# Mutating a minibinder against an HTH cro/C1-type domain

The target is an HTH cro/C1-type domain-containing protein from Bacillota.

Target sequence: MKKGTTGQGNRLATLRVERGLGQRELSDKSGVNIRQIQSFESGERDIANAALKTALRLADALDVHPRELIGE

Starting minibinder: MSKAEKRRAKLFAQFIELAEEMGEEEEAGAGVDPETVTPAQLAGMSFRQGLGIMLRLNRRDPKKAYEMFAKVMQ

The two are predicted to dock like this:
Amino acid sequence: MKKGTTGQGNRLATLRVERGLGQRELSDKSGVNIRQIQSFESGERDIANAALKTALRLADALDVHPRELIGE
Amino acid sequence: MSKAEKRRAKLFAQFIELAEEMGEEEEAGAGVDPETVTPAQLAGMSFRQGLGIMLRLNRRDPKKAYEMFAKVMQ
């Protein structure tokens, strides 16, 4: 579980930084609570298990295909 | 059609594409009937569950699937 939980978390941070966004900026743009974003990027939570609305809003805010957020 | 609607339509198409790639392995929404699920219920389900439910709904009623997707995104 905790090992290998976070391919999506590291990917989220990478995608966010590539778009020039801080976590607060992504939170504001997506409407996703910043604590949730932090938990995804730290590996505490897996985006694939996140609420559907949450995952979709992140993909939309980052302008990425949803597969980029959930990987394998 | 607004830019926002175009983006949502694009995201929906991408979401369904992903669901088709993962749908059977991600048989999700166990016990959830796509014909009776509400937008609120679906919005709170996991992303993996959403893929399976929306794929099943889209196969039967693409217009309702898109309407559901739009409401979930609200």
């Amino acid at each position: 579980m905790k090992k290998g939980t976070t391919g999506q978390g590291n990917r989220l941070a990478t995608l966010r930084v590539e778009r020039g966004l801080g976590q607060r900026e992504l939170s504001d743009k997506s409407g996703v609570n910043i604590r949730q974003i932090q938990s995804f990027e730290s590996g505490e939570r897996d985006i694939a298990n996140a609420a559907l609305k949450t995952a979709l809003r992140l993909a939309d805010a980052l302008d990425v295909h949803p597969r980029e957020l959930i990987g394998e | 059609m607004s830019k926002a609607e175009k983006r949502r339509a694009k995201l929906f198409a991408q979401f369904i594409e992903l669901a088709e790639e993962m749908g059977e392995e991600e048989e999700a929404g166990a016990g959830v009937d796509p014909e009776t699920v509400t937008p609120a219920q679906l919005a709170g389900m996991s992303f993996r569950q959403g893929l399976g439910i929306m794929l099943r709904l889209n196969r039967r009623d693409p217009k309702k699937a898109y309407e559901m997707f739009a409401k979930v995104m609200q």

Every structure and outcome here is a computed prediction, untested by experiment.

## Variant 1

Do the binder mutations Glu17Asp, Arg48Lys and Phe69Asp raise predicted binding?

Result: They don't; they lower it sharply. The shorter Asp17 still hydrogen-bonds to target His65 but loses the salt bridge to target Arg67. Lys48 gives up a backbone hydrogen bond to target Ala48, and charged Asp69 hardly reaches target Leu56, where the phenylalanine ring rested.

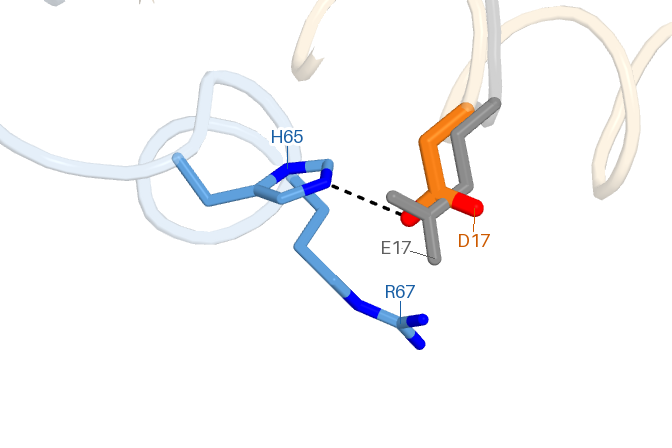
Glu17Asp beside target His65 and Arg67, with the old side chain gray, the new one orange and target residues blue. In every panel, a dashed line is a polar contact in that particular model; a bond that most other predictions lack is treated as absent in the text.

## Variant 2

How do Arg7Asn, Leu11Lys and Gln74Leu look for binding?

Result: Poor; predicted binding deteriorates. Neutral Asn7 hydrogen-bonds to target Asp60 but cannot replace arginine's salt bridge. Lys11 pairs with target Asp63 while leaving target Pro66, and Leu74 loses the backbone hydrogen bond to target Lys53. The new charge pair apparently doesn't cover these losses.

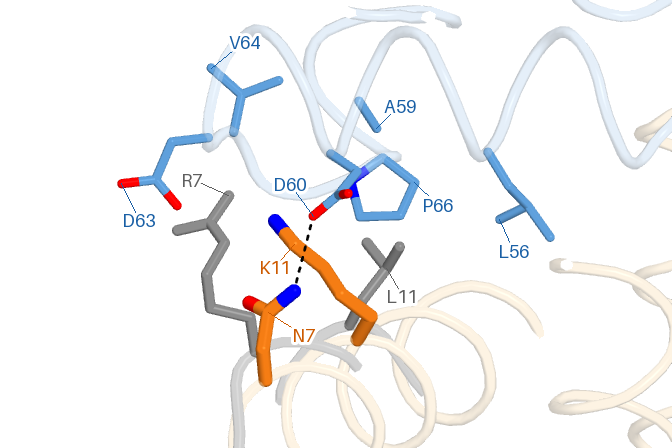
Leu11Lys and Arg7Asn near target Asp60, Asp63 and Pro66.

## Variant 3

Is the variant with Arg7Gln, Phe15His and Met73Ile worse at binding than the running best?

Result: Yes, far worse in the prediction. Gln7 also forfeits the salt bridge to target Asp60, and Ile73 stops packing against that residue. The more polar His15 keeps target Leu56 but trades target Leu52 for Pro66, probably covering the hydrophobic leucines less well.

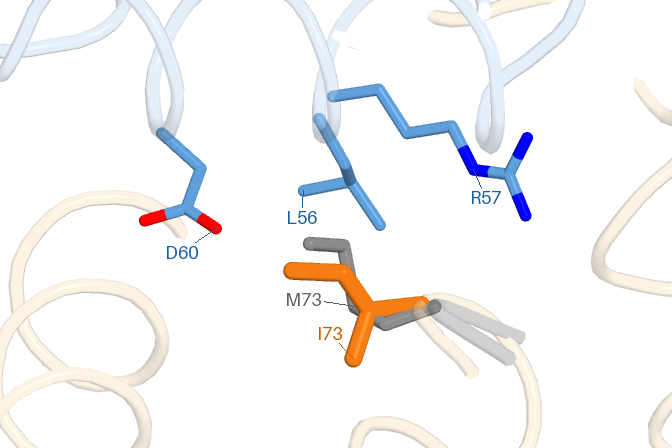
Met73Ile with target Leu56, Arg57 and Asp60.

## Variant 4

Do Leu11Arg, Glu21Asp and Phe47Gly strengthen binding?

Result: They don't; predicted binding falls steeply. No reliable pose emerges, so only the old contacts offer clues. Phe47 nestles among target Ala48, Leu52, Ala55, Leu56 and Ile70, a hydrophobic pocket that glycine would leave empty. The other mutations may disturb packing against target Pro66 and a salt bridge to target Arg67.

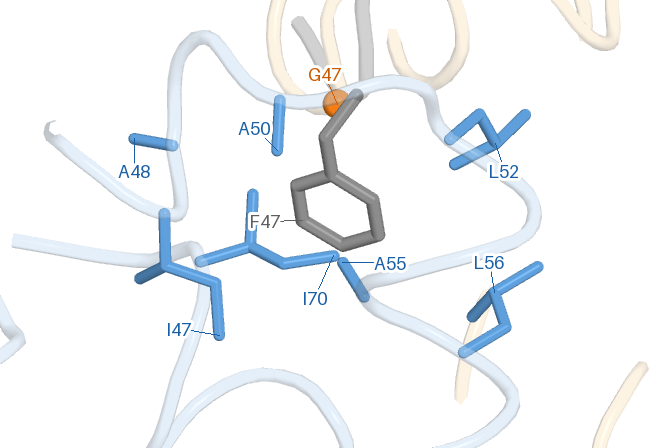
Phe47Gly with target Ala48, Leu52, Ala55, Leu56 and Ile70.

## Variant 5

What is the binding outlook for Met45Ile, Phe47Arg and Arg48Trp?

Result: Very poor; modelled binding drops greatly. Arg47 hydrogen-bonds to the backbone of target Ala48 and Ile70, but a charge in that greasy pocket is probably costly. Binder positions 43, 45, 47 and 48 also lose their backbone-to-backbone hydrogen bonds with the target.

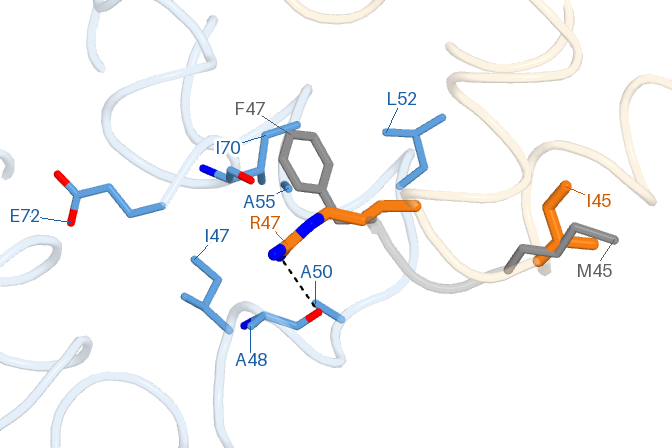
Phe47Arg and Met45Ile near target Ala48, Leu52 and Ile70.

## Variant 6

Do Arg7Trp, Phe15Glu and Arg48Lys leave binding weaker than in the running best?

Result: Yes, it is predicted to be much weaker. Trp7 abandons target Asp60 for Leu56 and Pro66, while charged Glu15 loses the ring's hold on target Leu52 and Leu56. Lys48 keeps its backbone bond to target Ala48 this time, so lysine itself needn't break it.

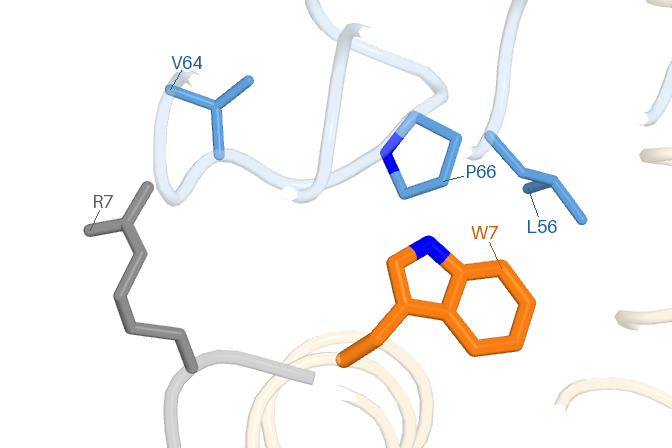
Arg7Trp near target Leu56, Val64 and Pro66, with the old binder overlaid on the new pose.

## Variant 7

Does combining Phe15Val, Ala43Glu and Gln74Asp raise binding?

Result: It doesn't; computed binding goes down. The smaller Val15 reaches target Leu56 but not Leu52. Glu43 loses alanine's backbone bonds to target Leu52 and Lys53, and Asp74 only grazes target Lys53 and Arg57. Neither new acid forms a salt bridge, despite the positive charges nearby.

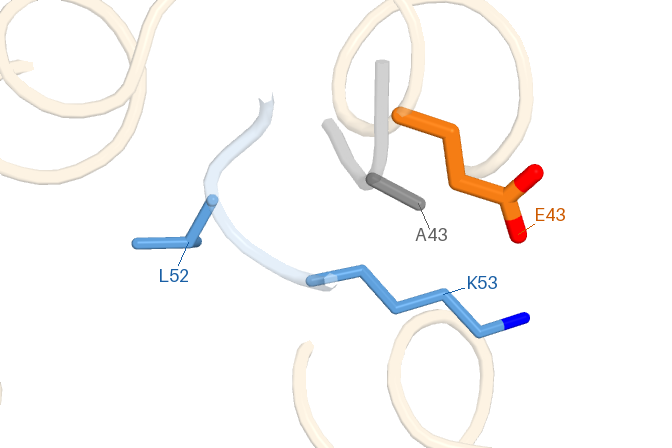
Ala43Glu beside target Leu52 and Lys53.

## Variant 8

How does binding look with Phe15Ile, Glu21Ala and Phe47Tyr?

Result: Poor, with a large predicted decline. Tyr47 stays in the pocket and hydrogen-bonds to the backbone of target Pro66, but loses target Leu56. Ile15 lets go of target Leu52, and Ala21 cannot pair with target Arg67. Binder Glu17 loses its bridge to that arginine too, so tyrosine cannot be singled out.

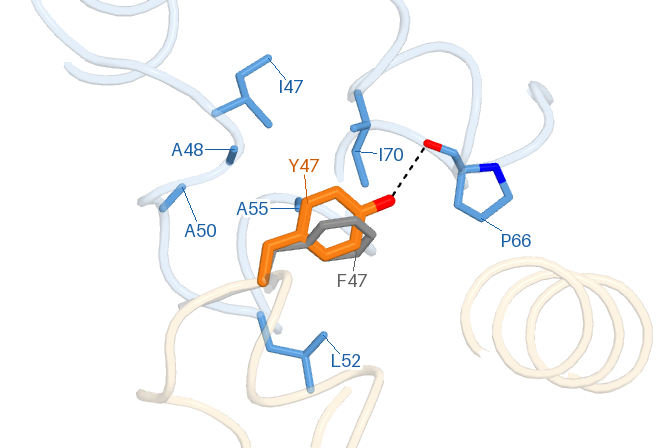
Phe47Tyr among target Leu52, Ala55, Pro66 and Ile70.

## Variant 9

Does the variant with Leu42Phe, Met45His and Phe47Tyr trail the running best?

Result: Yes, its predicted binding is far worse, and its placement is uncertain. All three original residues meet target Leu52, Met45 through its backbone. Bulkier side chains may crowd this close approach.

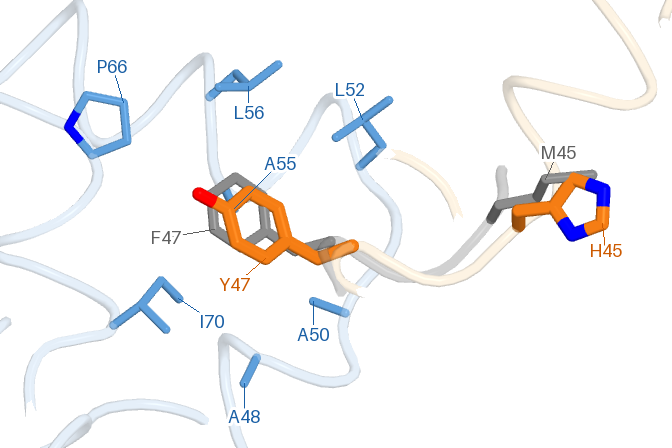
Phe47Tyr and Met45His with target Ala50, Leu52 and Ile70.

## Variant 10

Do Arg7Lys, Gly44Val and Ser46Tyr improve binding?

Result: They don't; expected binding drops sharply, with no dependable pose. In the running best, Gly44 skims target Ala51 and Ser46 rests against target Asn49, where larger residues may not fit. Lys7 keeps the positive charge but may not reproduce arginine's bonds to target Asp60.

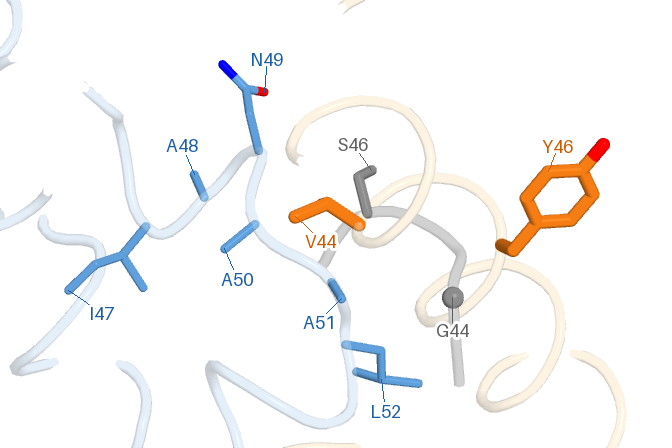
Ser46Tyr and Gly44Val near target Asn49 and Ala51, with the variant overlaid on the earlier design's pose.

## Variant 11

How do Ala9Leu, Gly29Ala and Phe47Leu look for binding?

Result: Promising: predicted binding improves, and all three carry forward into the new running best. Nonpolar Leu47 loses target Leu56 but keeps the rest of the pocket and the backbone bond to target Ala50. Binder Arg48 gains a salt bridge to target Asp46, although binder Ala43 loses its backbone bonds to the target.

Leu9 and Ala29 make no lasting target contact, but alanine may steady the binder's second helix better than glycine. The gain cannot be assigned to any one mutation.

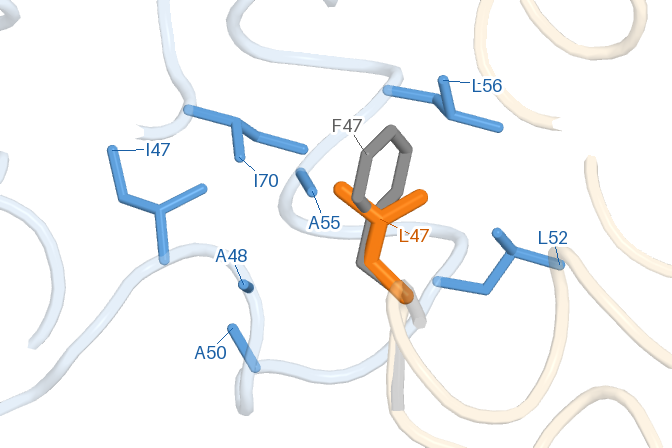
Phe47Leu among target Ala48, Leu52, Ala55, Leu56 and Ile70.

## Variant 12

Is binding worse with Glu21Val, Met22Gln and Val72Asp than in the running best?

Result: Yes, far worse as modelled, and no trustworthy pose appears. Val21 cannot form glutamate's salt bridge to target Arg67. Met22 and Val72 only brush the target, though polar replacements may sit badly beside target Ile70 and Leu52.

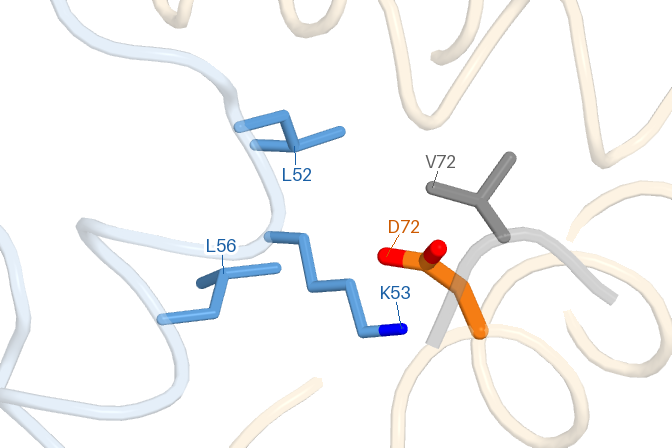
Val72Asp with target Leu52, Lys53 and Leu56.

## Variant 13

Do Arg7Glu, Leu18Ser and Glu21Gly raise binding?

Result: They don't; they greatly lower predicted binding. Glu7 loses contact with target Asp60, plausibly through charge repulsion. Ser18 and Gly21 both hydrogen-bond to target Arg67, but leucine's packing against target Ile70 and glutamate's salt bridge are gone.

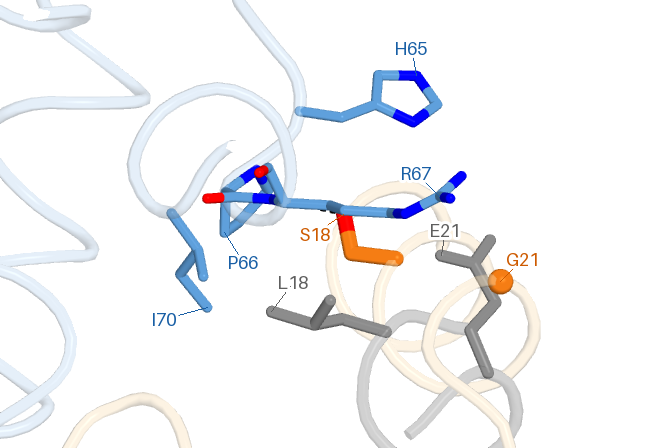
Leu18Ser and Glu21Gly near target Pro66, Arg67 and Ile70.

## Variant 14

What is the outlook for Gln14Asp, Glu17Asn and Leu18Ala?

Result: Very poor; computed binding deteriorates badly, leaving the pose uncertain. The original residues line the binder's first helix, facing target His65, Pro66 and Arg67. Shortening all three probably thins the packing, and Asn17 lacks the charge to pair with the arginine.

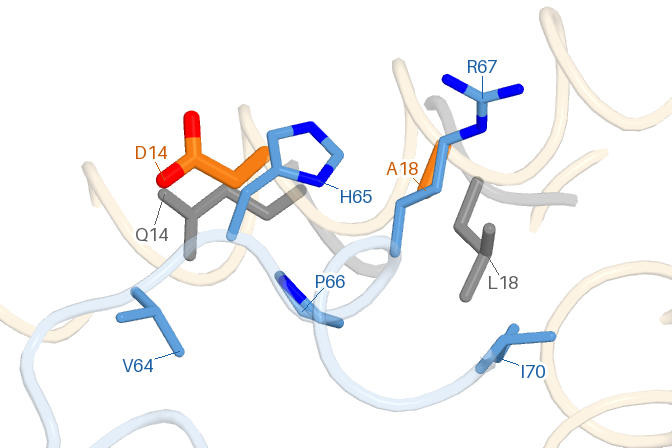
Gln14Asp and Leu18Ala with target His65, Pro66, Arg67 and Ile70.

## Variant 15

Does the variant with Gln14Asn, Glu21Pro and Leu47Asn bind less well than the running best?

Result: Yes, by a wide predicted margin, and it cannot be placed reliably. Asn47 is about leucine's size but would bring a polar amide into the hydrophobic pocket. Pro21 removes a charged partner for target Arg67 and may distort the binder's first helix.

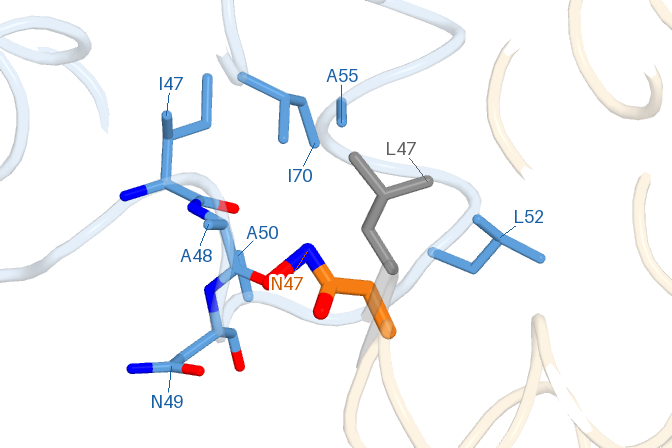
Leu47Asn with target Ala48, Leu52, Ala55 and Ile70.

## Variant 16

Do Glu24Asn, Gly31Asp and Leu51Ala increase predicted binding?

Result: They do, and all three join the running best. None of these positions holds a steady target contact before or after, and binder Arg48 stops packing against target Ala48. The contacts don't explain the gain; an effect on the binder's own fold is possible.

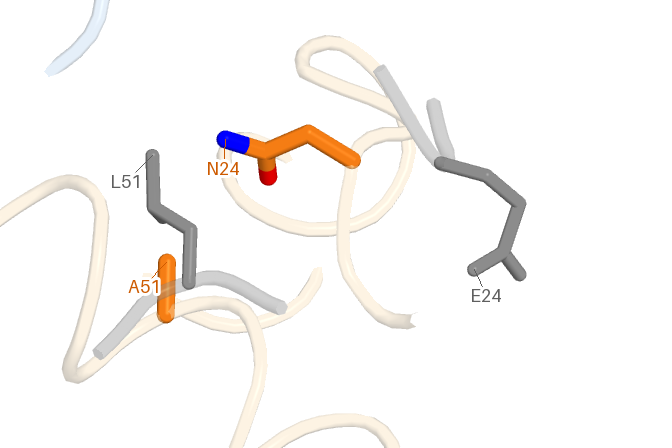
Glu24Asn and Leu51Ala, with no target residue close enough to draw.

## Variant 17

How do Leu11Phe, Gln14Ala and Glu21Gly look for binding?

Result: Poor; modelled binding declines. The larger Phe11 keeps target Asp60 and adds target Leu56, Ala59 and Pro66. However, Ala14 loses that proline and Gly21 loses the salt bridge to target Arg67, which may outweigh the added packing.

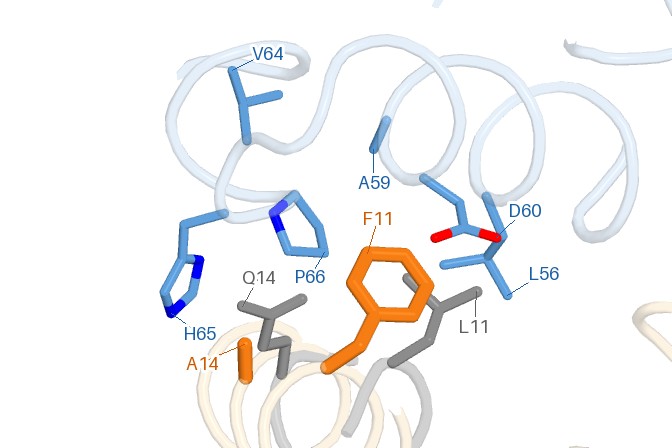
Leu11Phe and Gln14Ala near target Leu56, Asp60, His65 and Pro66.

## What this target wants from a binder

The best design overall is variant 16, carrying Ala9Leu, Glu24Asn, Gly29Ala, Gly31Asp, Phe47Leu and Leu51Ala.

Final sequence: MSKAEKRRLKLFAQFIELAEEMGNEEEAAADVDPETVTPAQLAGMSLRQGAGIMLRLNRRDPKKAYEMFAKVMQ

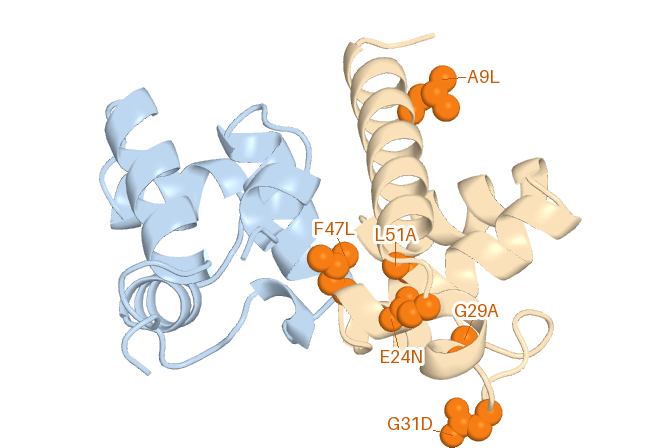
The final complex, with the target pale blue, the binder pale orange and side chains that differ from the start as orange spheres.

Because the mutations come in groups, preferences at single positions are inferences. The predictions favor a hydrophobic center, with leucine or phenylalanine at binder position 47 among target Ala48, Leu52, Ala55 and Ile70. Binder Phe15, Leu42, Phe69 and Met73 together cover target Leu52 and Leu56, while binder Gln14 and Leu18 lie against target Pro66.

Around that center, they favor long, complementary charged side chains: binder Arg7 for target Asp60, and binder Glu17 and Glu21 for target Arg67. They also favor keeping the backbone of binder positions 45, 47 and 48 bonded to target Leu52, Ala50 and Ala48, respectively, with small residues at binder positions 43, 44 and 46.

The predictions argue against glycine or polar groups at binder position 47, smaller or polar residues at 15 and 18, added bulk across 42 to 46, and giving up the salt bridges at 7, 17 and 21.